The target is dihydroneopterin aldolase from Brevundimonas, or possibly one domain of it: MTVSVLPLSEALPRRLGMTVHVRGLEVQAGIGVYDHEKGRLQTLVVDVELDLGAAPVRELTDTLDYDGVARIVRSLADGEHIELVETFAERIALGCMADERVLAVRVKVDKPGAIPGAAAAGCAVSYAR

The starting design is a 94-residue minibinder: GLEKEFKKFLKKQRKRAKENGVDPSDANEFLGIFVDAFPDRKKRAKKSKDGKDLKKEFKKFLKNFEKVLDRFIELSRQEQARKAARSARRRQQQ

Folding the sequences together gives this model.
């Protein structure tokens, strides 16, 4: 009868995944299809969640910066008028996917006060590799 | 160096977006995301254990962005097509 002793390293916890998020980011953007919406700014509320997966430890020395996510959102919000919130959400998601460490992204864009009696109307989009 | 190669890549992608009908302001703003990412990506490429593969790692970064830009161009063209169709219908109804 032989007893095997496993290395201590096999008993250590391991990271299965990591997400980074920015929630409730308010931005002012030119948004909407109607003529009365053009030429003025409206508040959008943006949530972004990034899935970074279980990348090897040495490849996580440069942490994705949630300030960088906020800069992407603000940069796209400061652009030309966009008719659909869906387009805005898709552009944010694609902007986040420019970093190859991002395995998946979920973006939600809410337009508060768009429908009387509702807190918001909006969309959510997901991209993955 | 990497900065010069990156600038050539951006010029090519800006031209490609324009040739595919993307609004110049939209293209410039989207490409700005890539410009903002370049310093950090350069640092990560230089930290590679296989230093002689620096160019290979940088090509992966550029290729990833090229794929992302392809999707952005596609979405932008769909937006322009919708606007053109709406304008044509209004003109025909007059």
């Amino acid at each position: 009868m032989t007893v095997s002793v496993l290395p201590l390293s096999e008993a250590l916890p391991r990271r299965l995944g990591m997400t980074v998020h920015v929630r409730g980011l308010e931005v002012q953007a030119g948004i909407g299809v109607y003529d009365h919406e053009k030429g003025r700014l409206q508040t959008l509320v943006v949530d972004v969640e990034l899935d970074l997966g279980a990348a090897p430890v040495r490849e996580l020395t440069d942490t994705l910066d949630y300030d960088g996510v906020a800069r992407i959102v603000r940069s796209l919000a400061d652009g030309e008028h966009i008719e659909l919130v869906e387009t805005f959400a898709e552009r944010i998601a694609l902007g986040c996917m420019a970093d190859e460490r991002v395995l998946a992204v979920r973006v939600k864009v809410d337009k508060p006060g768009a429908i009387p009696g509702a807190a918001a109307a909006g969309c959510a989009v997901s991209y993955a590799r | 160096g990497l900065e010069k190669e990156f600038k050539k890549f951006l010029k090519k992608q800006r031209k490609r977006a324009k040739e595919n009908g993307v609004d110049p302001s939209d293209a410039n703003e989207f490409l700005g995301i890539f410009v903002d990412a370049f310093p950090d990506r350069k640092k990560r490429a230089k930290k590679s254990k296989d230093g002689k593969d620096l160019k290979k790692e940088f090509k992966k970064f550029l290729k990833n962005f090229e794929k992302v830009l392809d999707r952005f161009i596609e979405l932008s063209r769909q937006e322009q097509a919708r606007k053109a169709a709406r304008s044509a219908r209004r003109r025909q109804q007059q």

All structures and binding changes here are computed predictions, unconfirmed by experiment.

The binder sits on the target through its second and third helices. Its Phe30, Ile33 and Val68 cover a hydrophobic patch that includes target Ile72, Leu76, Leu94 and Met97, while its Asn64 hydrogen-bonds to the target backbone at Met97 and Ala98. Salt bridges join binder Asp26 to target Arg91, binder Arg41 and Arg44 to target Glu100, and binder Arg86 to target Glu83.

Every mutation is in the binder, and each variant is compared with the parent sequence, the best design so far.

Problem: What happens with isoleucine in place of Arg71 and aspartate in place of Leu75?

Solution: The variant is predicted to bind more weakly. Ile71 keeps target Leu94 but loses target Tyr127. Asp75 hydrogen-bonds to that tyrosine, but puts a negative charge beside target Glu90, where leucine rested, probably at a cost.

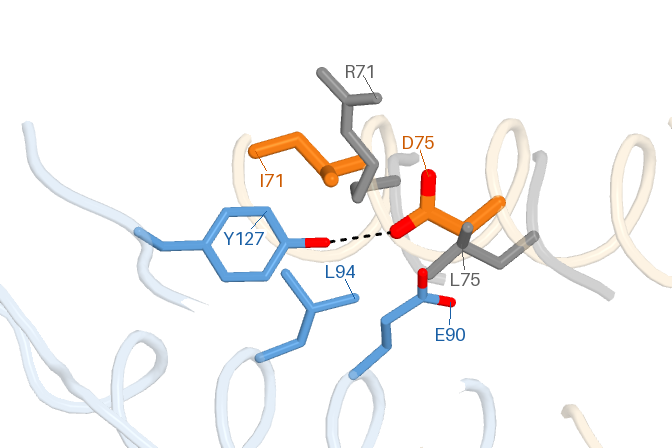
Isoleucine at 71 and aspartate at 75 near target Glu90, Leu94 and Tyr127, with old side chains gray, new ones orange and target residues blue. Each close-up shows one of several predicted models, with close polar atoms joined by dashes; the text counts only contacts that most of the models share.

Problem: What about alanine in place of Asp26 and glutamate in place of Arg71?

Solution: Predicted affinity is about the same. The salt bridge to target Arg91 goes, while Glu71 lies against target Leu94 and Tyr127 as arginine did. Neither original charge seems essential.

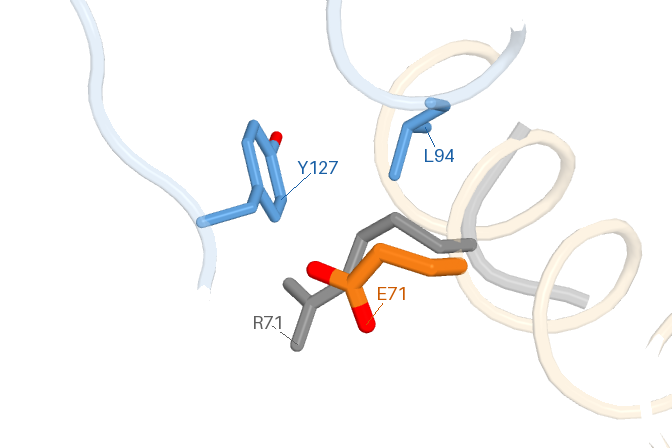
Glutamate in place of Arg71, with target Leu94 and Tyr127.

Problem: How does the design fare with valine in place of Asp26 and aspartate in place of Phe65?

Solution: It is predicted to bind far worse. Val26 loses target Arg91, the binder shifts, and its Phe30 leaves target Leu94 and Gly95. Since alanine was tolerated at 26, a charge replacing the third helix's Phe65 is suspect, though that residue only grazes target Ala98.

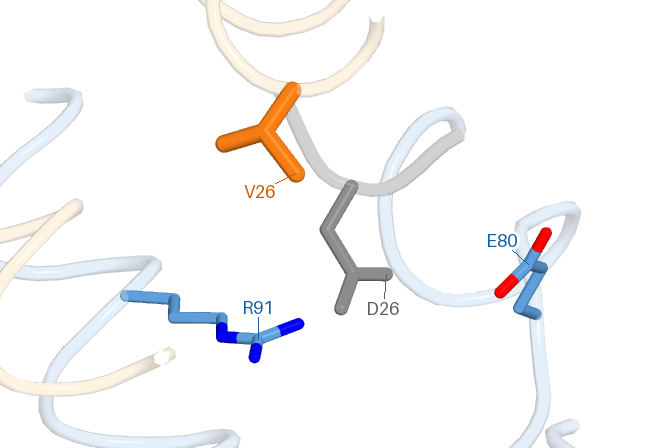
Valine in place of Asp26, with target Glu80 and Arg91.

Problem: What follows from glutamine in place of Ser76 and lysine in place of Glu79?

Solution: A large predicted loss. Gln76 gains a hydrogen bond to target Arg91, but Lys79 brings a positive charge near that same arginine, and repulsion may outweigh the bond.

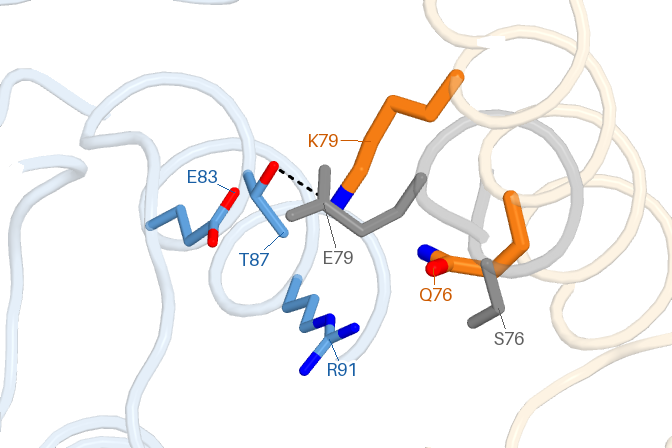
Glutamine at 76 and lysine at 79, with target Glu83, Thr87 and Arg91.

Problem: What about alanine in place of Glu79 and glutamine in place of Lys83?

Solution: Predicted affinity is lower. Position 79 still skims target Thr87 and position 83 still meets target Glu83, so the contacts do not explain the drop.

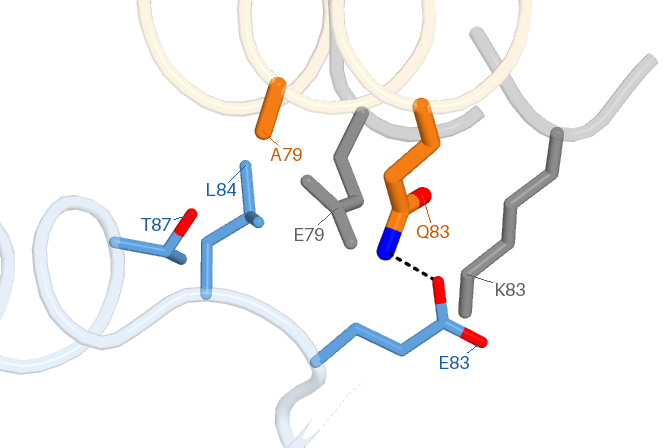
Alanine at 79 and glutamine at 83, with target Glu83, Leu84 and Thr87.

Problem: What do serine in place of Ile33 and glutamine in place of Arg44 do?

Solution: The variant is predicted to bind much more weakly. Small, polar serine gives up isoleucine's hold on target Ile72, Leu76 and Gly95, and glutamine lacks arginine's salt bridges to target Asp99 and Glu100. Either could be responsible.

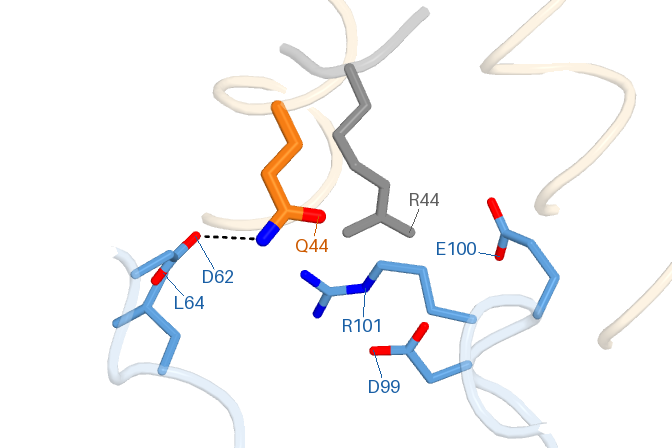
Glutamine in place of Arg44, with target Asp62, Asp99, Glu100 and Arg101.

Problem: What happens with asparagine in place of Phe30 and histidine in place of Asn64?

Solution: Predicted affinity is far lower, and the modelled placement is too uncertain to read new contacts. The parent sequence's Phe30 covers target Leu94 and Gly95, and its Asn64 bonds to the target backbone and Arg129. The replacements may suit neither role.

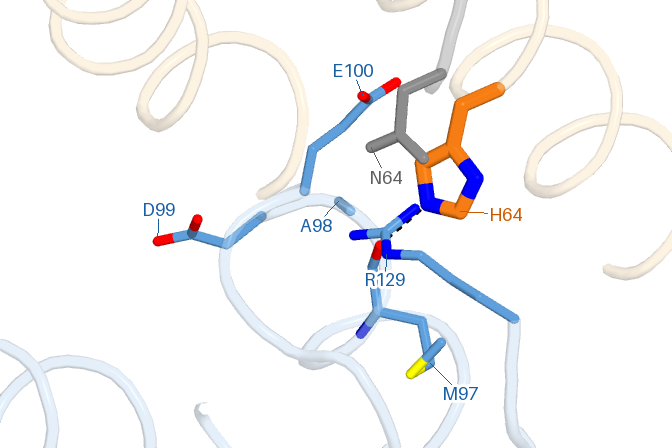
Histidine in place of Asn64, with target Met97, Ala98, Glu100 and Arg129.

Problem: What about isoleucine in place of Leu75 and leucine in place of Ser76?

Solution: The design is predicted to bind far worse. Ile75 keeps target Glu90 and adds target Leu94, while Leu76 just brushes target Arg91. These contacts offer no clear cause.

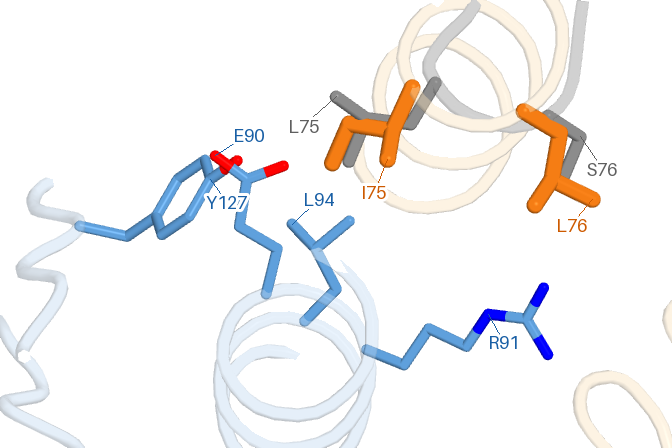
Isoleucine at 75 and leucine at 76, with target Glu90, Arg91 and Leu94.

Problem: How do glutamate in place of Arg41 and tyrosine in place of Glu79 affect binding?

Solution: They bring a large predicted loss. Tyr79 lies against target Glu83 and Thr87 and bonds to the backbone of the former. Glu41, however, forfeits the salt bridge to target Glu100 and sits near target Asp99, likely a poor place for another acid.

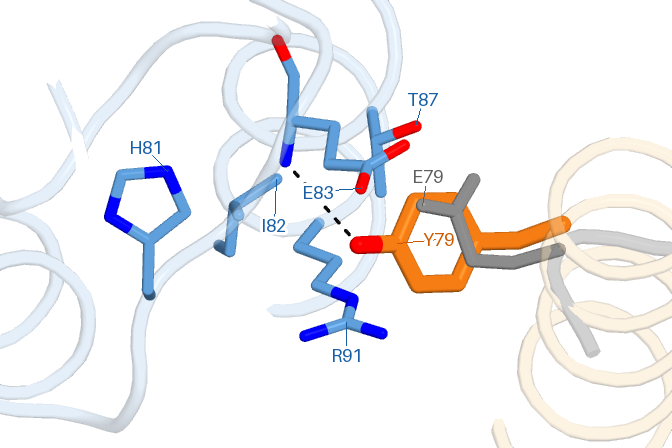
Tyrosine in place of Glu79, with target Glu83, Thr87 and Arg91.

Problem: What happens with methionine in place of both Phe30 and Phe72?

Solution: The variant is predicted to bind much more weakly, with no reliable placement on the target. The rings lay against target Leu94, Gly95 and Arg91. Methionine is hydrophobic too, but perhaps too flexible to replace them.

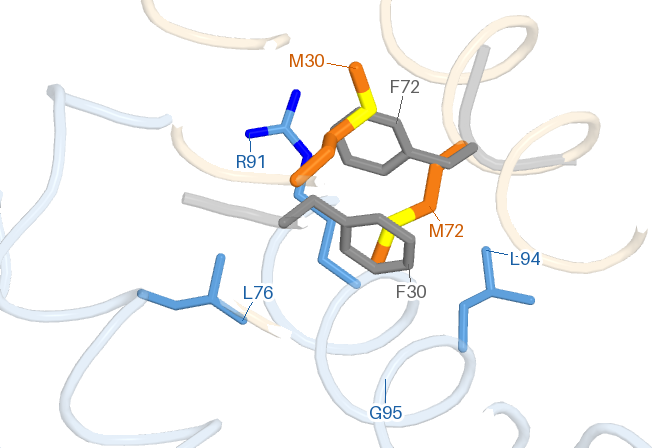
Methionine at 30 and 72, with target Arg91, Leu94 and Gly95.

Problem: What about lysine in place of both Ser25 and Arg86?

Solution: The variant is predicted to bind more tightly and becomes the parent sequence. Lys25 reaches along target Glu80, which serine scarcely met. Lys86, like arginine, pairs with target Glu83 near target Lys38. The long, positive side chain beside Glu80 is a plausible cause, though it is not tested alone.

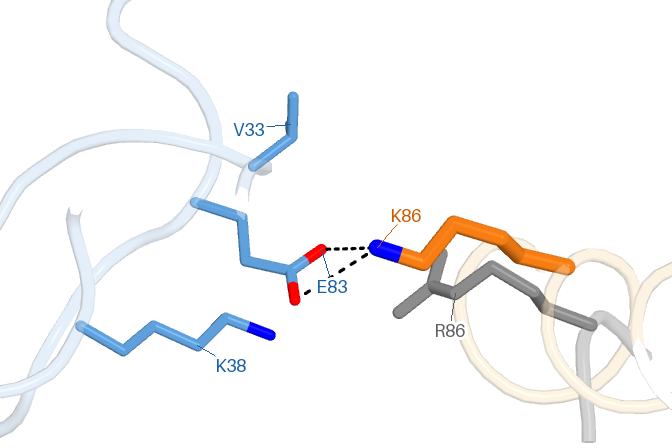
Lysine in place of Arg86, with target Val33, Lys38 and Glu83.

Problem: What follows from glycine in place of Phe34 and tryptophan in place of Arg90?

Solution: Predicted affinity hardly moves. Gly34 loses the ring's contact with target Ala98, and Trp90 finds no lasting partner where arginine grazed target Asp35. Both contacts appear dispensable.

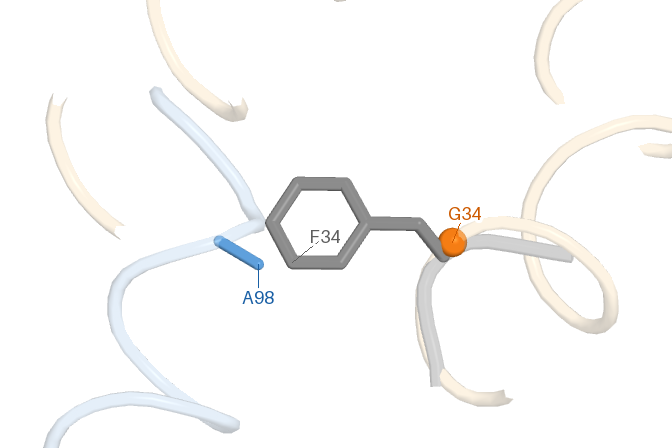
Glycine in place of Phe34, with target Ala98.

Problem: What do lysine in place of Asp26 and glutamine in place of Glu79 do?

Solution: The design is predicted to bind far worse. Gln79 preserves the hydrogen bond that glutamate makes to target Thr87 in this parent sequence. Lys26 turns attraction to target Arg91 into likely repulsion, and binder Arg82 and Lys86 lose their salt bridges to target Glu83, though binder Lys83 gains one.

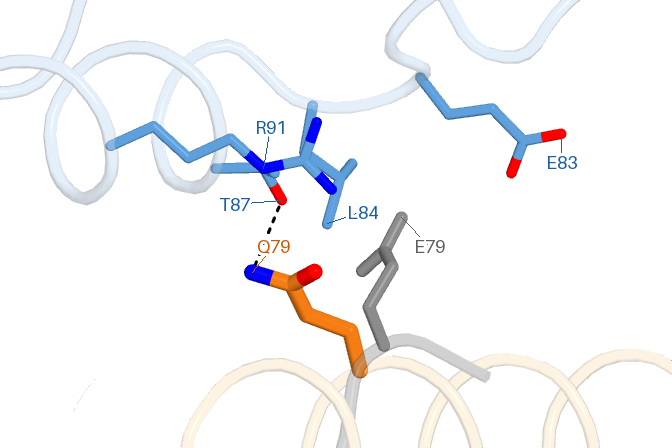
Glutamine in place of Glu79, with target Glu83, Thr87 and Arg91.

Problem: What about leucine in place of Arg41 and lysine in place of Glu79?

Solution: Predicted affinity is much lower. Leucine cannot form the salt bridge to target Glu100, and Lys79 drops the hydrogen bond to target Thr87. Either may contribute.

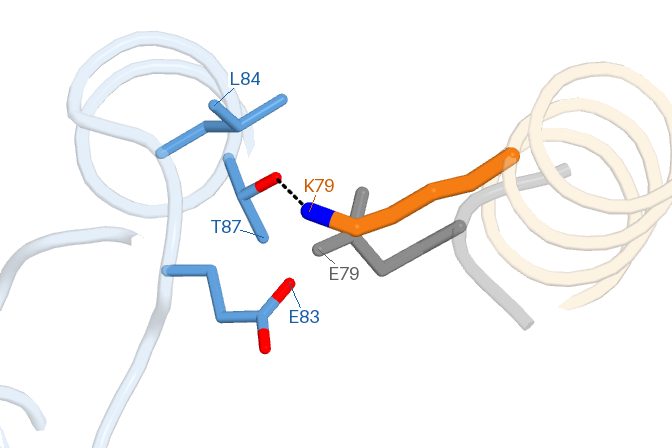
Lysine in place of Glu79, with target Glu83, Leu84 and Thr87.

Problem: What happens with asparagine in place of Arg71 and tyrosine in place of Phe72?

Solution: The variant is predicted to bind about as well. Asn71 keeps target Leu94 while losing target Tyr127, and Tyr72 still lays a ring against target Arg91. The Tyr127 contact seems optional.

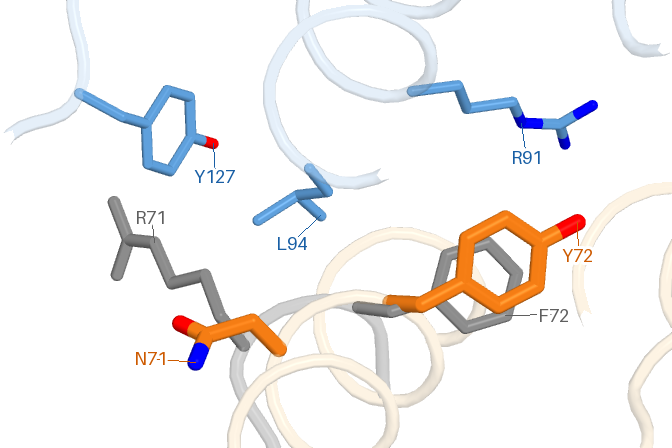
Asparagine at 71 and tyrosine at 72, with target Arg91, Leu94 and Tyr127.

Problem: How does the design fare with phenylalanine in place of Glu29 and alanine in place of Phe34?

Solution: It is predicted to bind better and becomes the parent sequence. Glu29 touched target Leu76 and bonded to the backbone of target Gly79, whereas Phe29 spreads across target Ile72, Ser75 and Leu76. Ala34 lets go of target Ala98. A ring on this largely hydrophobic surface probably helps, although the mutations are not separated.

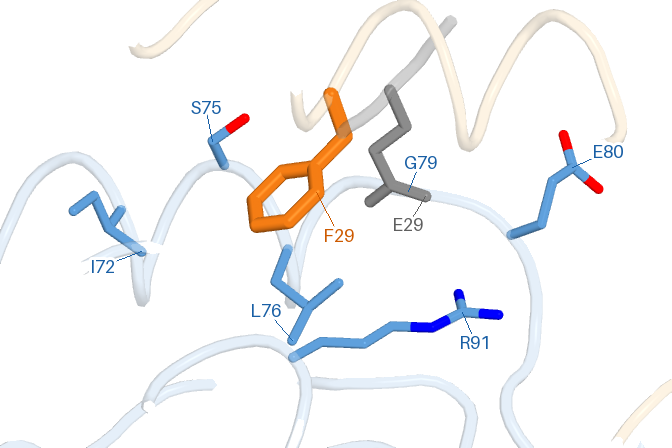
Phenylalanine in place of Glu29, with target Ile72, Ser75, Leu76 and Gly79.

Problem: What about leucine in place of Phe61 and lysine in place of Leu62?

Solution: A large predicted loss follows. Position 61 only skims target Glu100 and position 62 stays off the target, before and after. Binder Phe65 loses target Ala98, so the damage may be indirect, through the binder's own fold.

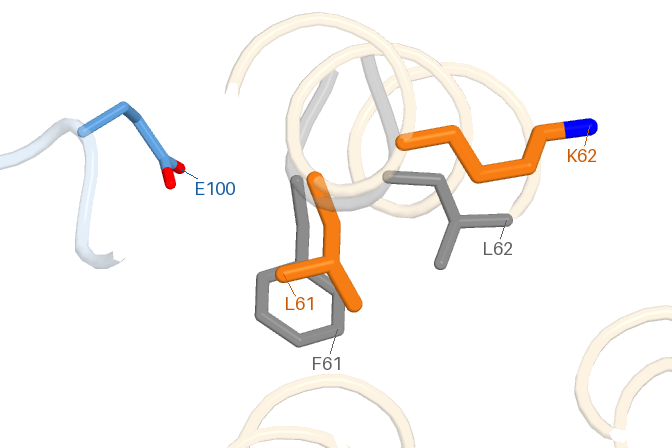
Leucine at 61 and lysine at 62, with target Glu100.

Problem: What do methionine in place of Asp36 and aspartate in place of Glu79 do?

Solution: Predicted affinity is essentially unchanged. Met36 makes fuller contact with target Arg71. The shorter Asp79 no longer sits near target Glu83 and lightly touches target Thr87 and Arg91, retaining a negative charge that may matter here.

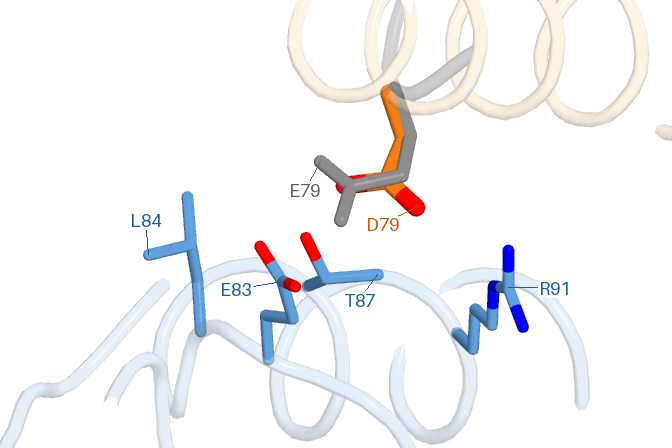
Aspartate in place of Glu79, with target Glu83, Thr87 and Arg91.

Problem: What happens with leucine in place of Phe30 and aspartate in place of Leu75?

Solution: The variant is predicted to bind worse. Leu30 hardly reaches target Leu94, and Asp75 leaves it, again bonding to target Tyr127 while facing target Glu90. Lost hydrophobic cover and charge repulsion are both plausible causes.

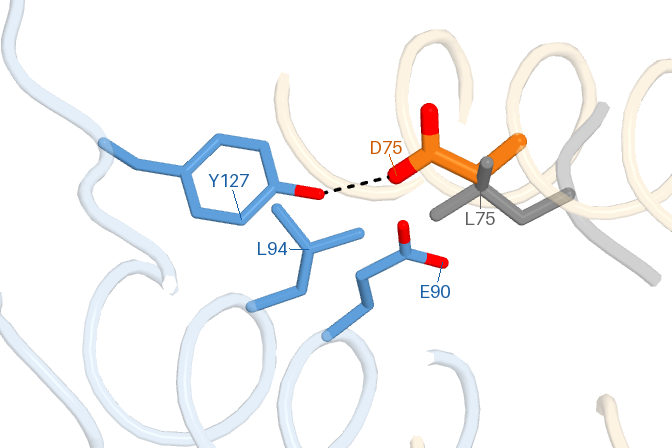
Aspartate in place of Leu75, with target Glu90, Leu94 and Tyr127.

The best design carries Lys25, Phe29, Ala34 and Lys86. It has a confidently modelled interface and is predicted to bind far more tightly than the starting design.

Its sequence is: GLEKEFKKFLKKQRKRAKENGVDPKDANFFLGIAVDAFPDRKKRAKKSKDGKDLKKEFKKFLKNFEKVLDRFIELSRQEQARKAAKSARRRQQQ

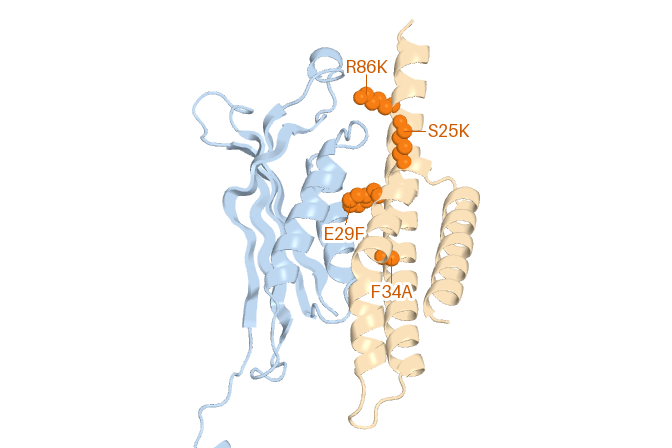
The final complex, with the target pale blue, the binder pale orange and side chains that differ from the start as orange spheres.

Because mutations came in pairs, preferences at single positions are inferences. The predictions favor hydrophobic cover from target Ile72 and Leu76 across to Leu94: phenylalanine at binder positions 29 and 30, isoleucine at 33 and leucine at 75, with an aromatic ring at 72 against target Arg91. They also favor keeping binder Asn64 for its backbone hydrogen bonds, and Phe61, Leu62 and Phe65, which may support the fold.

Around that center, the predictions favor matched charges: binder Lys25 by target Glu80, binder Arg41 by target Asp99 and Glu100, binder Lys86 by target Glu83, and an acid at binder position 79. Binder positions 34, 36, 71 and 90 appear tolerant. They disfavor lysine near target Arg91, acids facing target Glu90 or Asp99, and polar replacements in the hydrophobic center. A new hydrogen bond does not rescue any variant that also brings like charges together.